# Side-chain changes in a nanobody against a cupin type-2 protein

The binder covers a surface of β-strands and adjoining loops, with a mix of aliphatic and acidic side chains, on a cupin type-2 domain-containing protein from Micromonosporaceae. The target sequence may represent one domain of that protein.

Target: MDRGGFRRYDEPGFRTHNEPGPHTHTVPEVFCIFQGSGTIEINGARADRFTAGDVLLIEPGEDHHLISEGDEPLVFSWMHLLP

Starting nanobody (VHH, 125 residues): EVQLVESGGGLVQPGGSLRLSCAASGFTLSDYSMSWVRQAPGKGLEWIGRIGSGGSTDYNPSLKSLVTISRDNSKNTLYLQMNSLRAEDTATYYCARVGIIKIHRGNISYYYFYWGQGTTVTVSS

Predicted starting complex, target first:
């Protein structure tokens, strides 16, 4: 299992982890958003928006997806925090 | 399943004190940041304070002198101590588990996806 990485998505409307079923982790996960904007989807519902400069900490067990909704590519780093 | 159950509410006279409890099950309470929030009749939600996973506390400045948040990890239970209660403290009190922490332009926002049913405190002579 990767503990962190860097991602770039060029397509508008891209939804992270767009496979069927929930996307959760057993540890907290942090996103640092470097470019782009969009929606934070939690448990199948729109919870809030994100934009460049935001830091998002997602607690364990929350089904989460980032949806790219701006004109710029979505660029972020992510990391799983140790227990 | 994740559950939060508040208790300890009731009728109290002005100037009195009360300790509310929040029993957590389905998760380890000390792994999460937890908040107390209240809603007075006919009003919106008002944040009271938060205890972080490391035990640090942070309070609504308007309530800071009246409340103390603590927890007992061996009982998986969160507490809210309230002192010098006034009629305007009449409300339903909820505990909630933080699900998202967002930093936006230096501002920290907390999002909650698990809440208790609440316990009602009535401050009246």

All structures here are predicted, and every binding outcome is computed from them rather than measured. Numbering is sequential along each chain and follows no antibody scheme. Every change is in the binder, and each mutant is compared with the template, the best design up to that point.

## 1. Positions 100 and 101

Changing I to E at position 100 and I to L at position 101, both in CDR3, is expected to weaken binding greatly. In the template, I100 rests against target I42 and I58, while I101 pairs its backbone with target L57. The mutant cannot be placed reliably. A charge among hydrophobic residues is a plausible cause, although the changes are not separated.

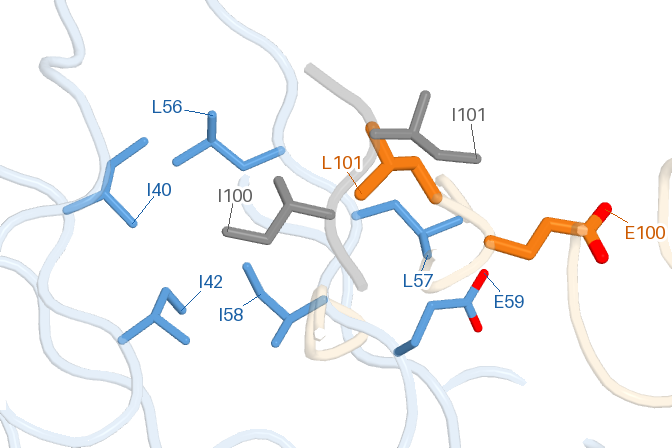
I to E at position 100 and I to L at position 101 are overlaid on the template pose, with old side chains gray, new ones orange and target residues, including I42, L57 and I58, blue. Each close-up shows one of several predicted models, with close polar atoms joined by dashes; a bond that most other predictions lack is treated as absent in the text.

## 2. Positions 32 and 33

If CDR1 acquires Y to L at position 32 and S to E at position 33, the complex is predicted to be far less stable. Y32 lies against target E59 and P60 and hydrogen-bonds to the P60 backbone, while S33 grazes E59. No dependable binding mode emerges. Leucine cannot make that bond and glutamate may repel E59, so either could contribute.

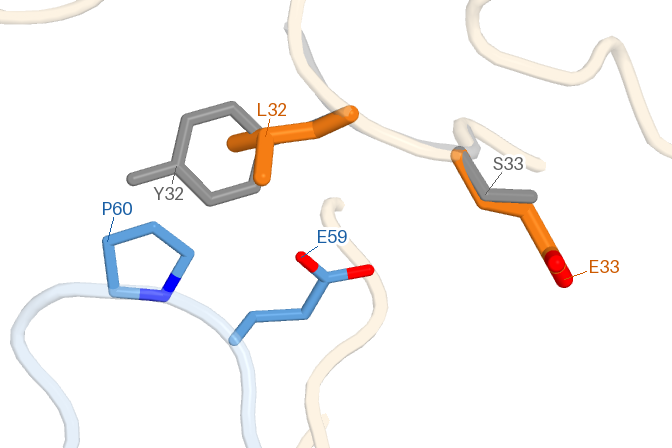
Y to L at position 32 and S to E at position 33 are overlaid on the template pose beside target E59 and P60.

## 3. Position 99

Predicted affinity after G to N at position 99 is sharply reduced. G99, in CDR3, makes a backbone hydrogen bond with target E59, and the mutant's placement is uncertain. Glycine has no side chain, so asparagine may crowd this close approach of the two backbones.

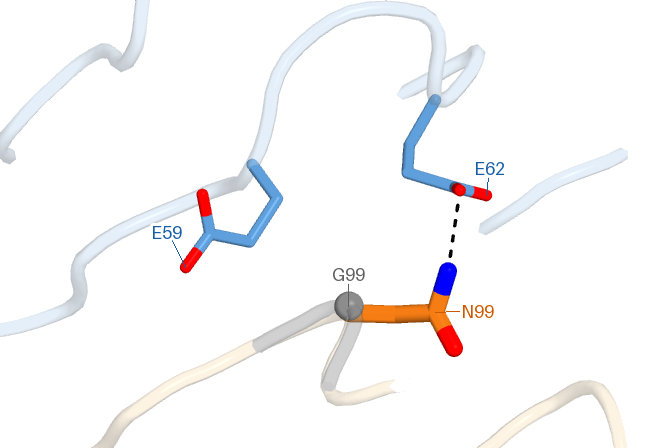
G to N at position 99 is shown with target E59 and E62.

## 4. Positions 31 and 101

Changing D to S at position 31 and I to V at position 101 leaves the modelled hold on the target tighter. In CDR1, D31 brushes target E59, whereas S31 makes no lasting contact. V101 keeps the backbone bond to target L57 and now also packs against it. Relief of charge repulsion, better packing or both may be responsible. Both changes enter the template.

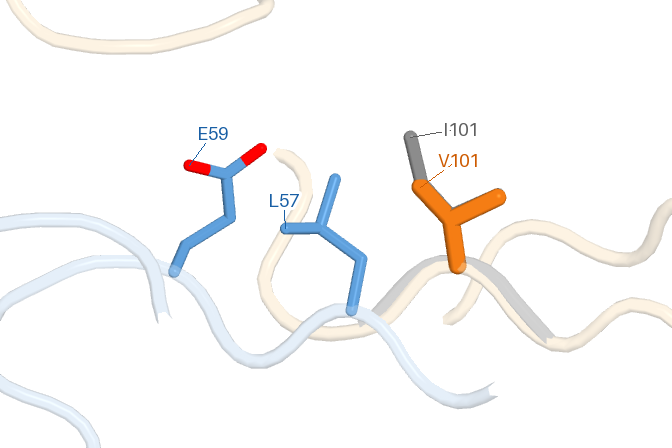
I to V at position 101 is shown with target L57 and E59.

## 5. Position 100

With I to Q at position 100, the binder is predicted to bind far less tightly. Packing against target I42 and I58 gives way to an unresolved complex. This single change suggests that the hydrophobic patch accepts an amide poorly, even though it carries no charge.

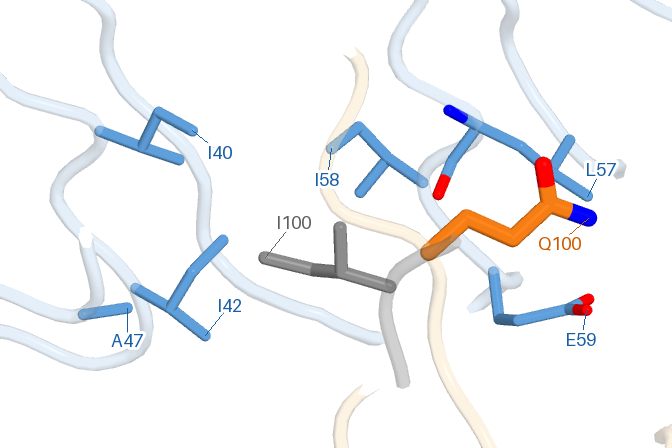
I to Q at position 100 is overlaid on the template pose near target I40, I42 and I58.

## 6. Position 114

Changing Y to F at position 114 is expected to leave binding about the same. In CDR3, Y114 skims target N43 and E62, and F114 skims only E62. The hydroxyl seems to matter little in this template, which keeps tyrosine.

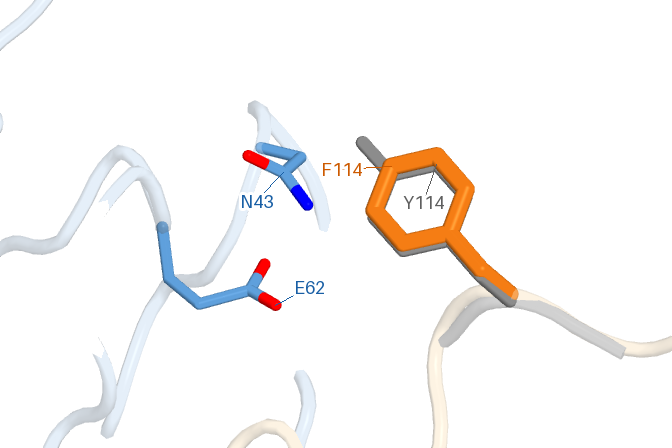
Y to F at position 114 is shown with target N43 and E62.

## 7. Positions 32 and 99

Given Y to Q at position 32 and G to Y at position 99, the computed complex is much less stable. The original residues both engage the target loop at E59 and P60, and the mutant finds no convincing position. Removing one ring may cost packing, while adding another may obstruct the backbone bond.

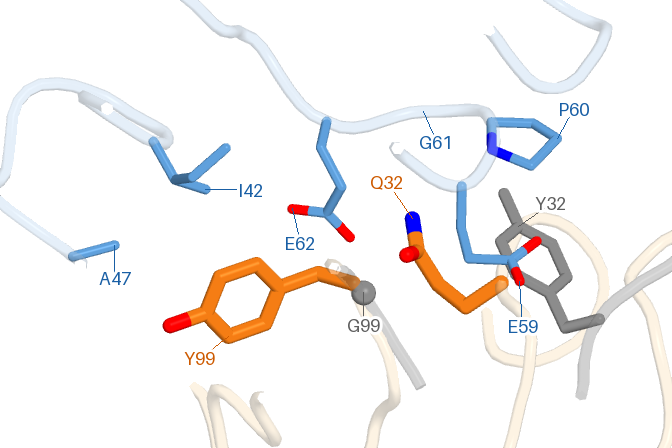
Y to Q at position 32 and G to Y at position 99 are shown near target E59, P60 and E62.

## 8. Position 102

After K to D at position 102, predicted affinity falls steeply. K102, in CDR3, forms a salt bridge with target D48, hydrogen-bonds to the backbone of target R49 and lies along target L56. No reliable complex is obtained. Aspartate probably turns attraction to D48 into repulsion, and it lacks lysine's long aliphatic stem.

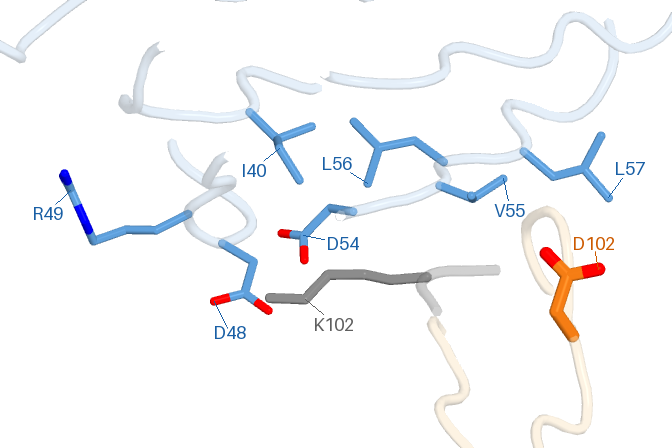
K to D at position 102 is overlaid on the template pose near target D48, R49 and L56.

## 9. Positions 99 and 113

Changing G to A at position 99 and F to D at position 113 leaves the predicted hold roughly as it was. A99 retains the backbone bond to target E59. In CDR3, F113 covers target I42 and A47, whereas D113 sits near the like charge of target E62. Binder Y111 leaves target D48 for I42 and A47, and binder I100 gains target I40, which may compensate. Neither change is kept.

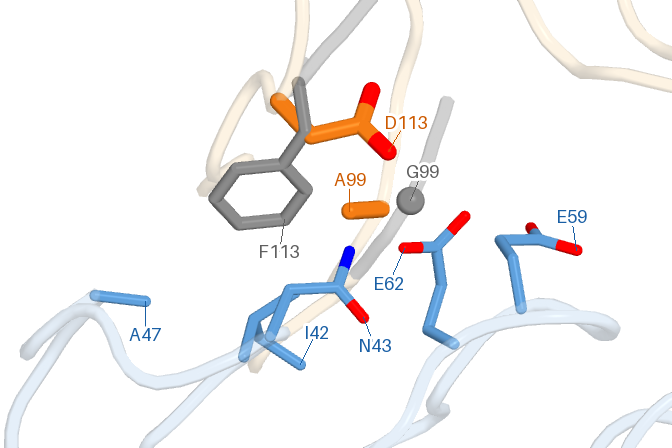
G to A at position 99 and F to D at position 113 are shown with target I42, A47, E59 and E62.

## 10. Positions 97 and 113

With R to S at position 97 and F to N at position 113, the modelled binder binds less tightly. The salt bridge from R97 in CDR3 to target E62 disappears, and N113 hydrogen-bonds to E62 instead of covering target I42 and A47. Binder Y32 loses its contacts with target E59 and the P60 backbone, and binder Y111 its bond to target D48. New packing by binder I100, K102 and Y111 apparently does not offset these losses.

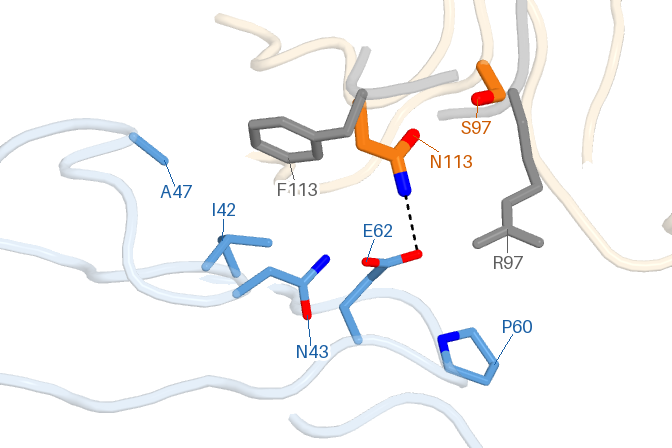
R to S at position 97 and F to N at position 113 are shown with target I42, A47 and E62.

## 11. Positions 33 and 103

Changing S to R at position 33 and I to S at position 103 is expected to weaken binding severely. I103, in CDR3, meets target V55 through both backbone bonding and packing, while S33 hardly reaches target E59. The mutant has no trustworthy placement. Lost hydrophobic contact or arginine's bulk could explain this.

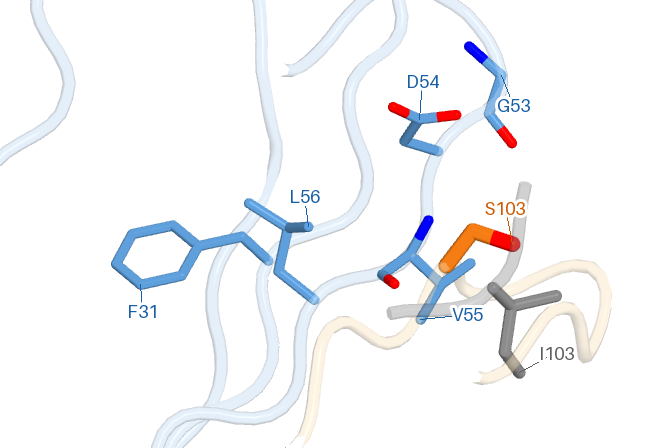
I to S at position 103 is overlaid on the template pose near target F31, D54 and V55.

## 12. Positions 32 and 103

If the binder takes Y to I at position 32 and I to K at position 103, the complex is predicted to be far less stable. Its geometry is uncertain. Isoleucine cannot reproduce tyrosine's hydrogen bond to target P60, and lysine brings a charge where I103 meets target V55. Either could be costly.

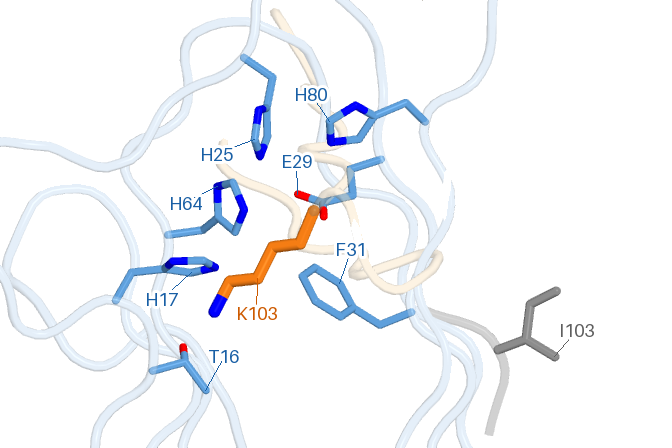
I to K at position 103 is overlaid on the template pose with target residues including H25, E29 and F31.

## 13. Position 100

Computed affinity after I to L at position 100 is improved. Packing shifts from target I42 and I58 to target I40. Leucine remains hydrophobic but branches farther from the backbone, which may fit this patch better. L100 joins the template.

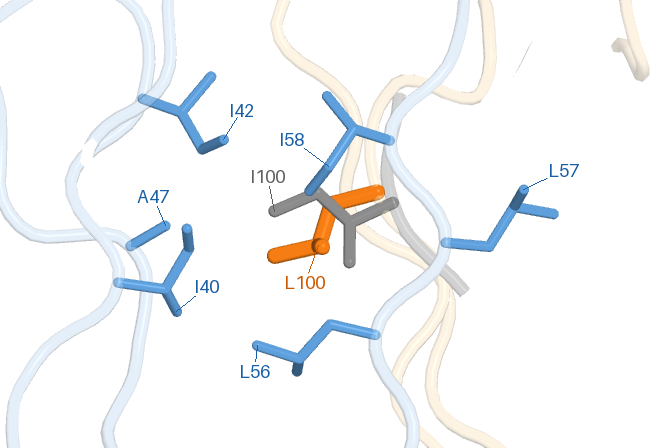
I to L at position 100 is shown with target I40, I42 and I58.

## 14. Positions 97 and 100

Changing R to H at position 97 and L to V at position 100 leaves the predicted hold much looser. No well-defined complex results. Histidine, shorter and mostly neutral, is unlikely to preserve the salt bridge to target E62, and valine may fall short of target I40. Their separate effects are unknown.

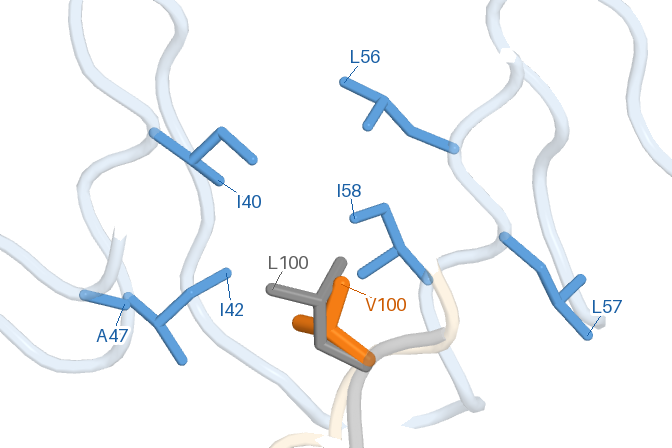
L to V at position 100 is shown with target I40, I42 and I58.

## 15. Positions 97 and 99

With R to N at position 97 and G to L at position 99, the binder is computed to bind far less tightly. It cannot be positioned with confidence. Asparagine removes the charge facing target E62, and leucine may hinder the backbone's approach to target E59.

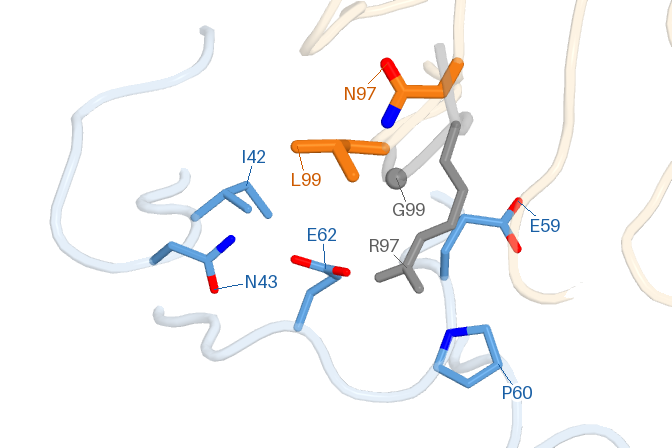
R to N at position 97 and G to L at position 99 are shown with target E59, P60 and E62.

## 16. Positions 100 and 101

Changing L to Y at position 100 and V to M at position 101 is expected to leave binding essentially unchanged. Y100 extends beyond target I40 to I42, D48, L56 and I58, and hydrogen-bonds to D48. M101 preserves valine's contacts with target L57, and binder K102 adds packing against target D48 and D54. The contacts do not explain why no gain follows. The template is retained.

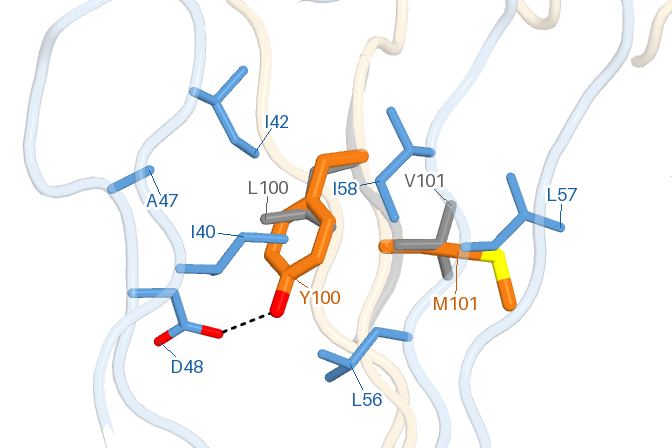
L to Y at position 100 and V to M at position 101 are shown with target I40, D48, L56 and L57.

## 17. Position 113

Given F to Y at position 113, the modelled complex is less stable. The ring stays against target I42 but loses target A47. The added hydroxyl may keep it from settling across both nonpolar residues.

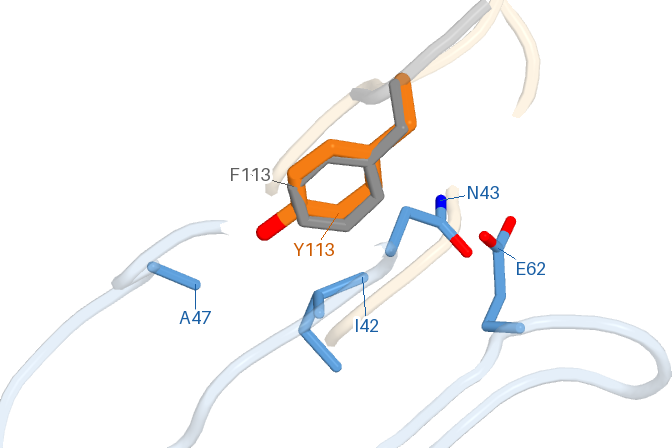
F to Y at position 113 is shown with target I42, A47 and E62.

## 18. Position 113

Predicted affinity after F to S at position 113 is improved. S113 exchanges packing against target I42 and A47 for a hydrogen bond to target E62. Binder L100 and Y111 gain contact with I42, and Y111 releases target D48, against which binder K102 now packs. A small polar residue may let its neighbours cover the hydrophobic surface while it engages the acid. S113 is carried forward.

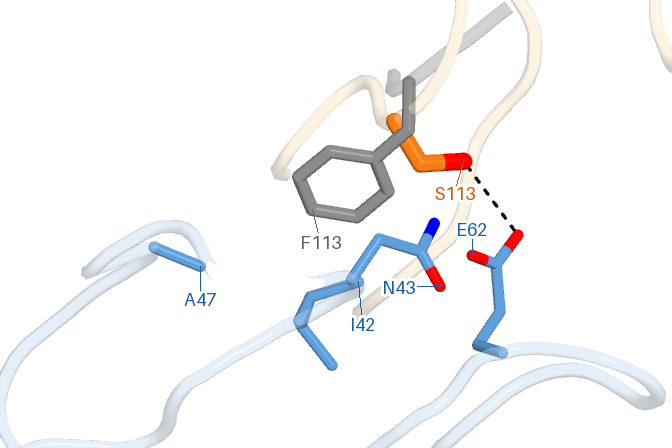
F to S at position 113 is shown with target I42, A47 and E62.

## 19. Position 100

Changing L to M at position 100 leaves the computed hold about as it was. In this template L100 touches target I40, I42 and L56, and M100 trades I42 for target I58. The flexible methionine seems to fill the patch comparably, and leucine stays.

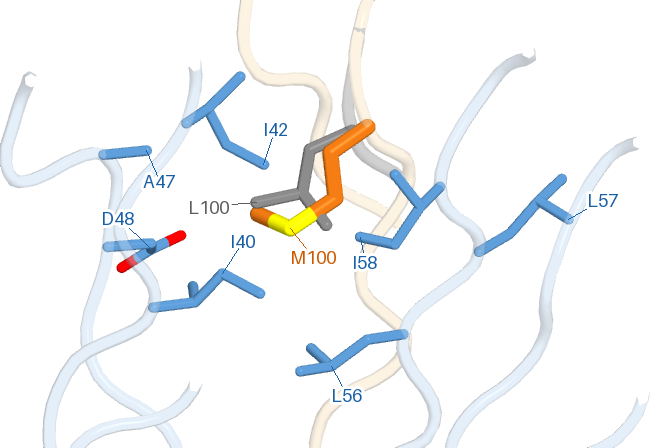
L to M at position 100 is shown with target I40, I42, L56 and I58.

## Final design and target preferences

Mutant 18 ranks highest, with a confidently modelled interface and predicted binding far better than that of the start. It carries D to S at position 31, I to L at position 100, I to V at position 101 and F to S at position 113.

Final sequence: EVQLVESGGGLVQPGGSLRLSCAASGFTLSSYSMSWVRQAPGKGLEWIGRIGSGGSTDYNPSLKSLVTISRDNSKNTLYLQMNSLRAEDTATYYCARVGLVKIHRGNISYYYSYWGQGTTVTVSS

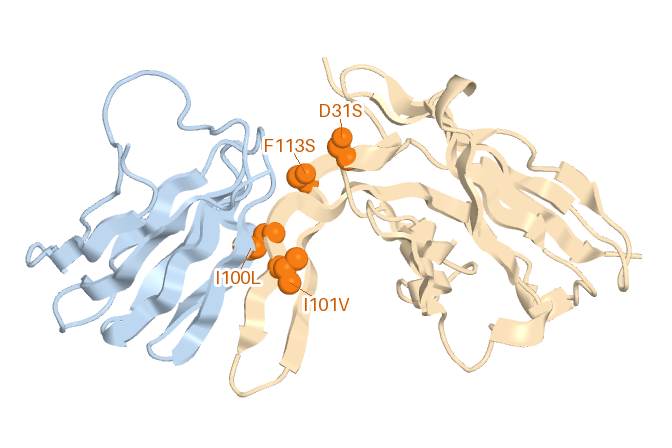
The whole final complex is shown with the target pale blue, the binder pale orange and side chains that differ from the start as orange spheres.

The predictions favor a CDR3 that runs alongside a target strand, with binder G99, V101 and I103 making backbone hydrogen bonds to target E59, L57 and V55, respectively. Position 99 should stay small: alanine is tolerated in a paired change, but every mutant with a larger residue there fares much worse. Position 100 needs a largely hydrophobic side chain for target I40, I42 and L56, with leucine or methionine preferred over isoleucine. Nonpolar residues also appear to suit positions 101 and 103, although neither is varied alone.

Around this core, the favored designs answer the target's acids with positive charges and hydrogen bonds. Binder K102 pairs with target D48, and binder R97 and S113 with target E62. Binder H104, never varied, bonds to target D54, and binder Y32 lies against the target loop at E59 and P60.

The predictions argue against glutamine at position 100, aspartate at 102 and tyrosine at 113. Replacing binder Y32, R97 or I103 also looks unfavorable, though that evidence comes only from paired changes.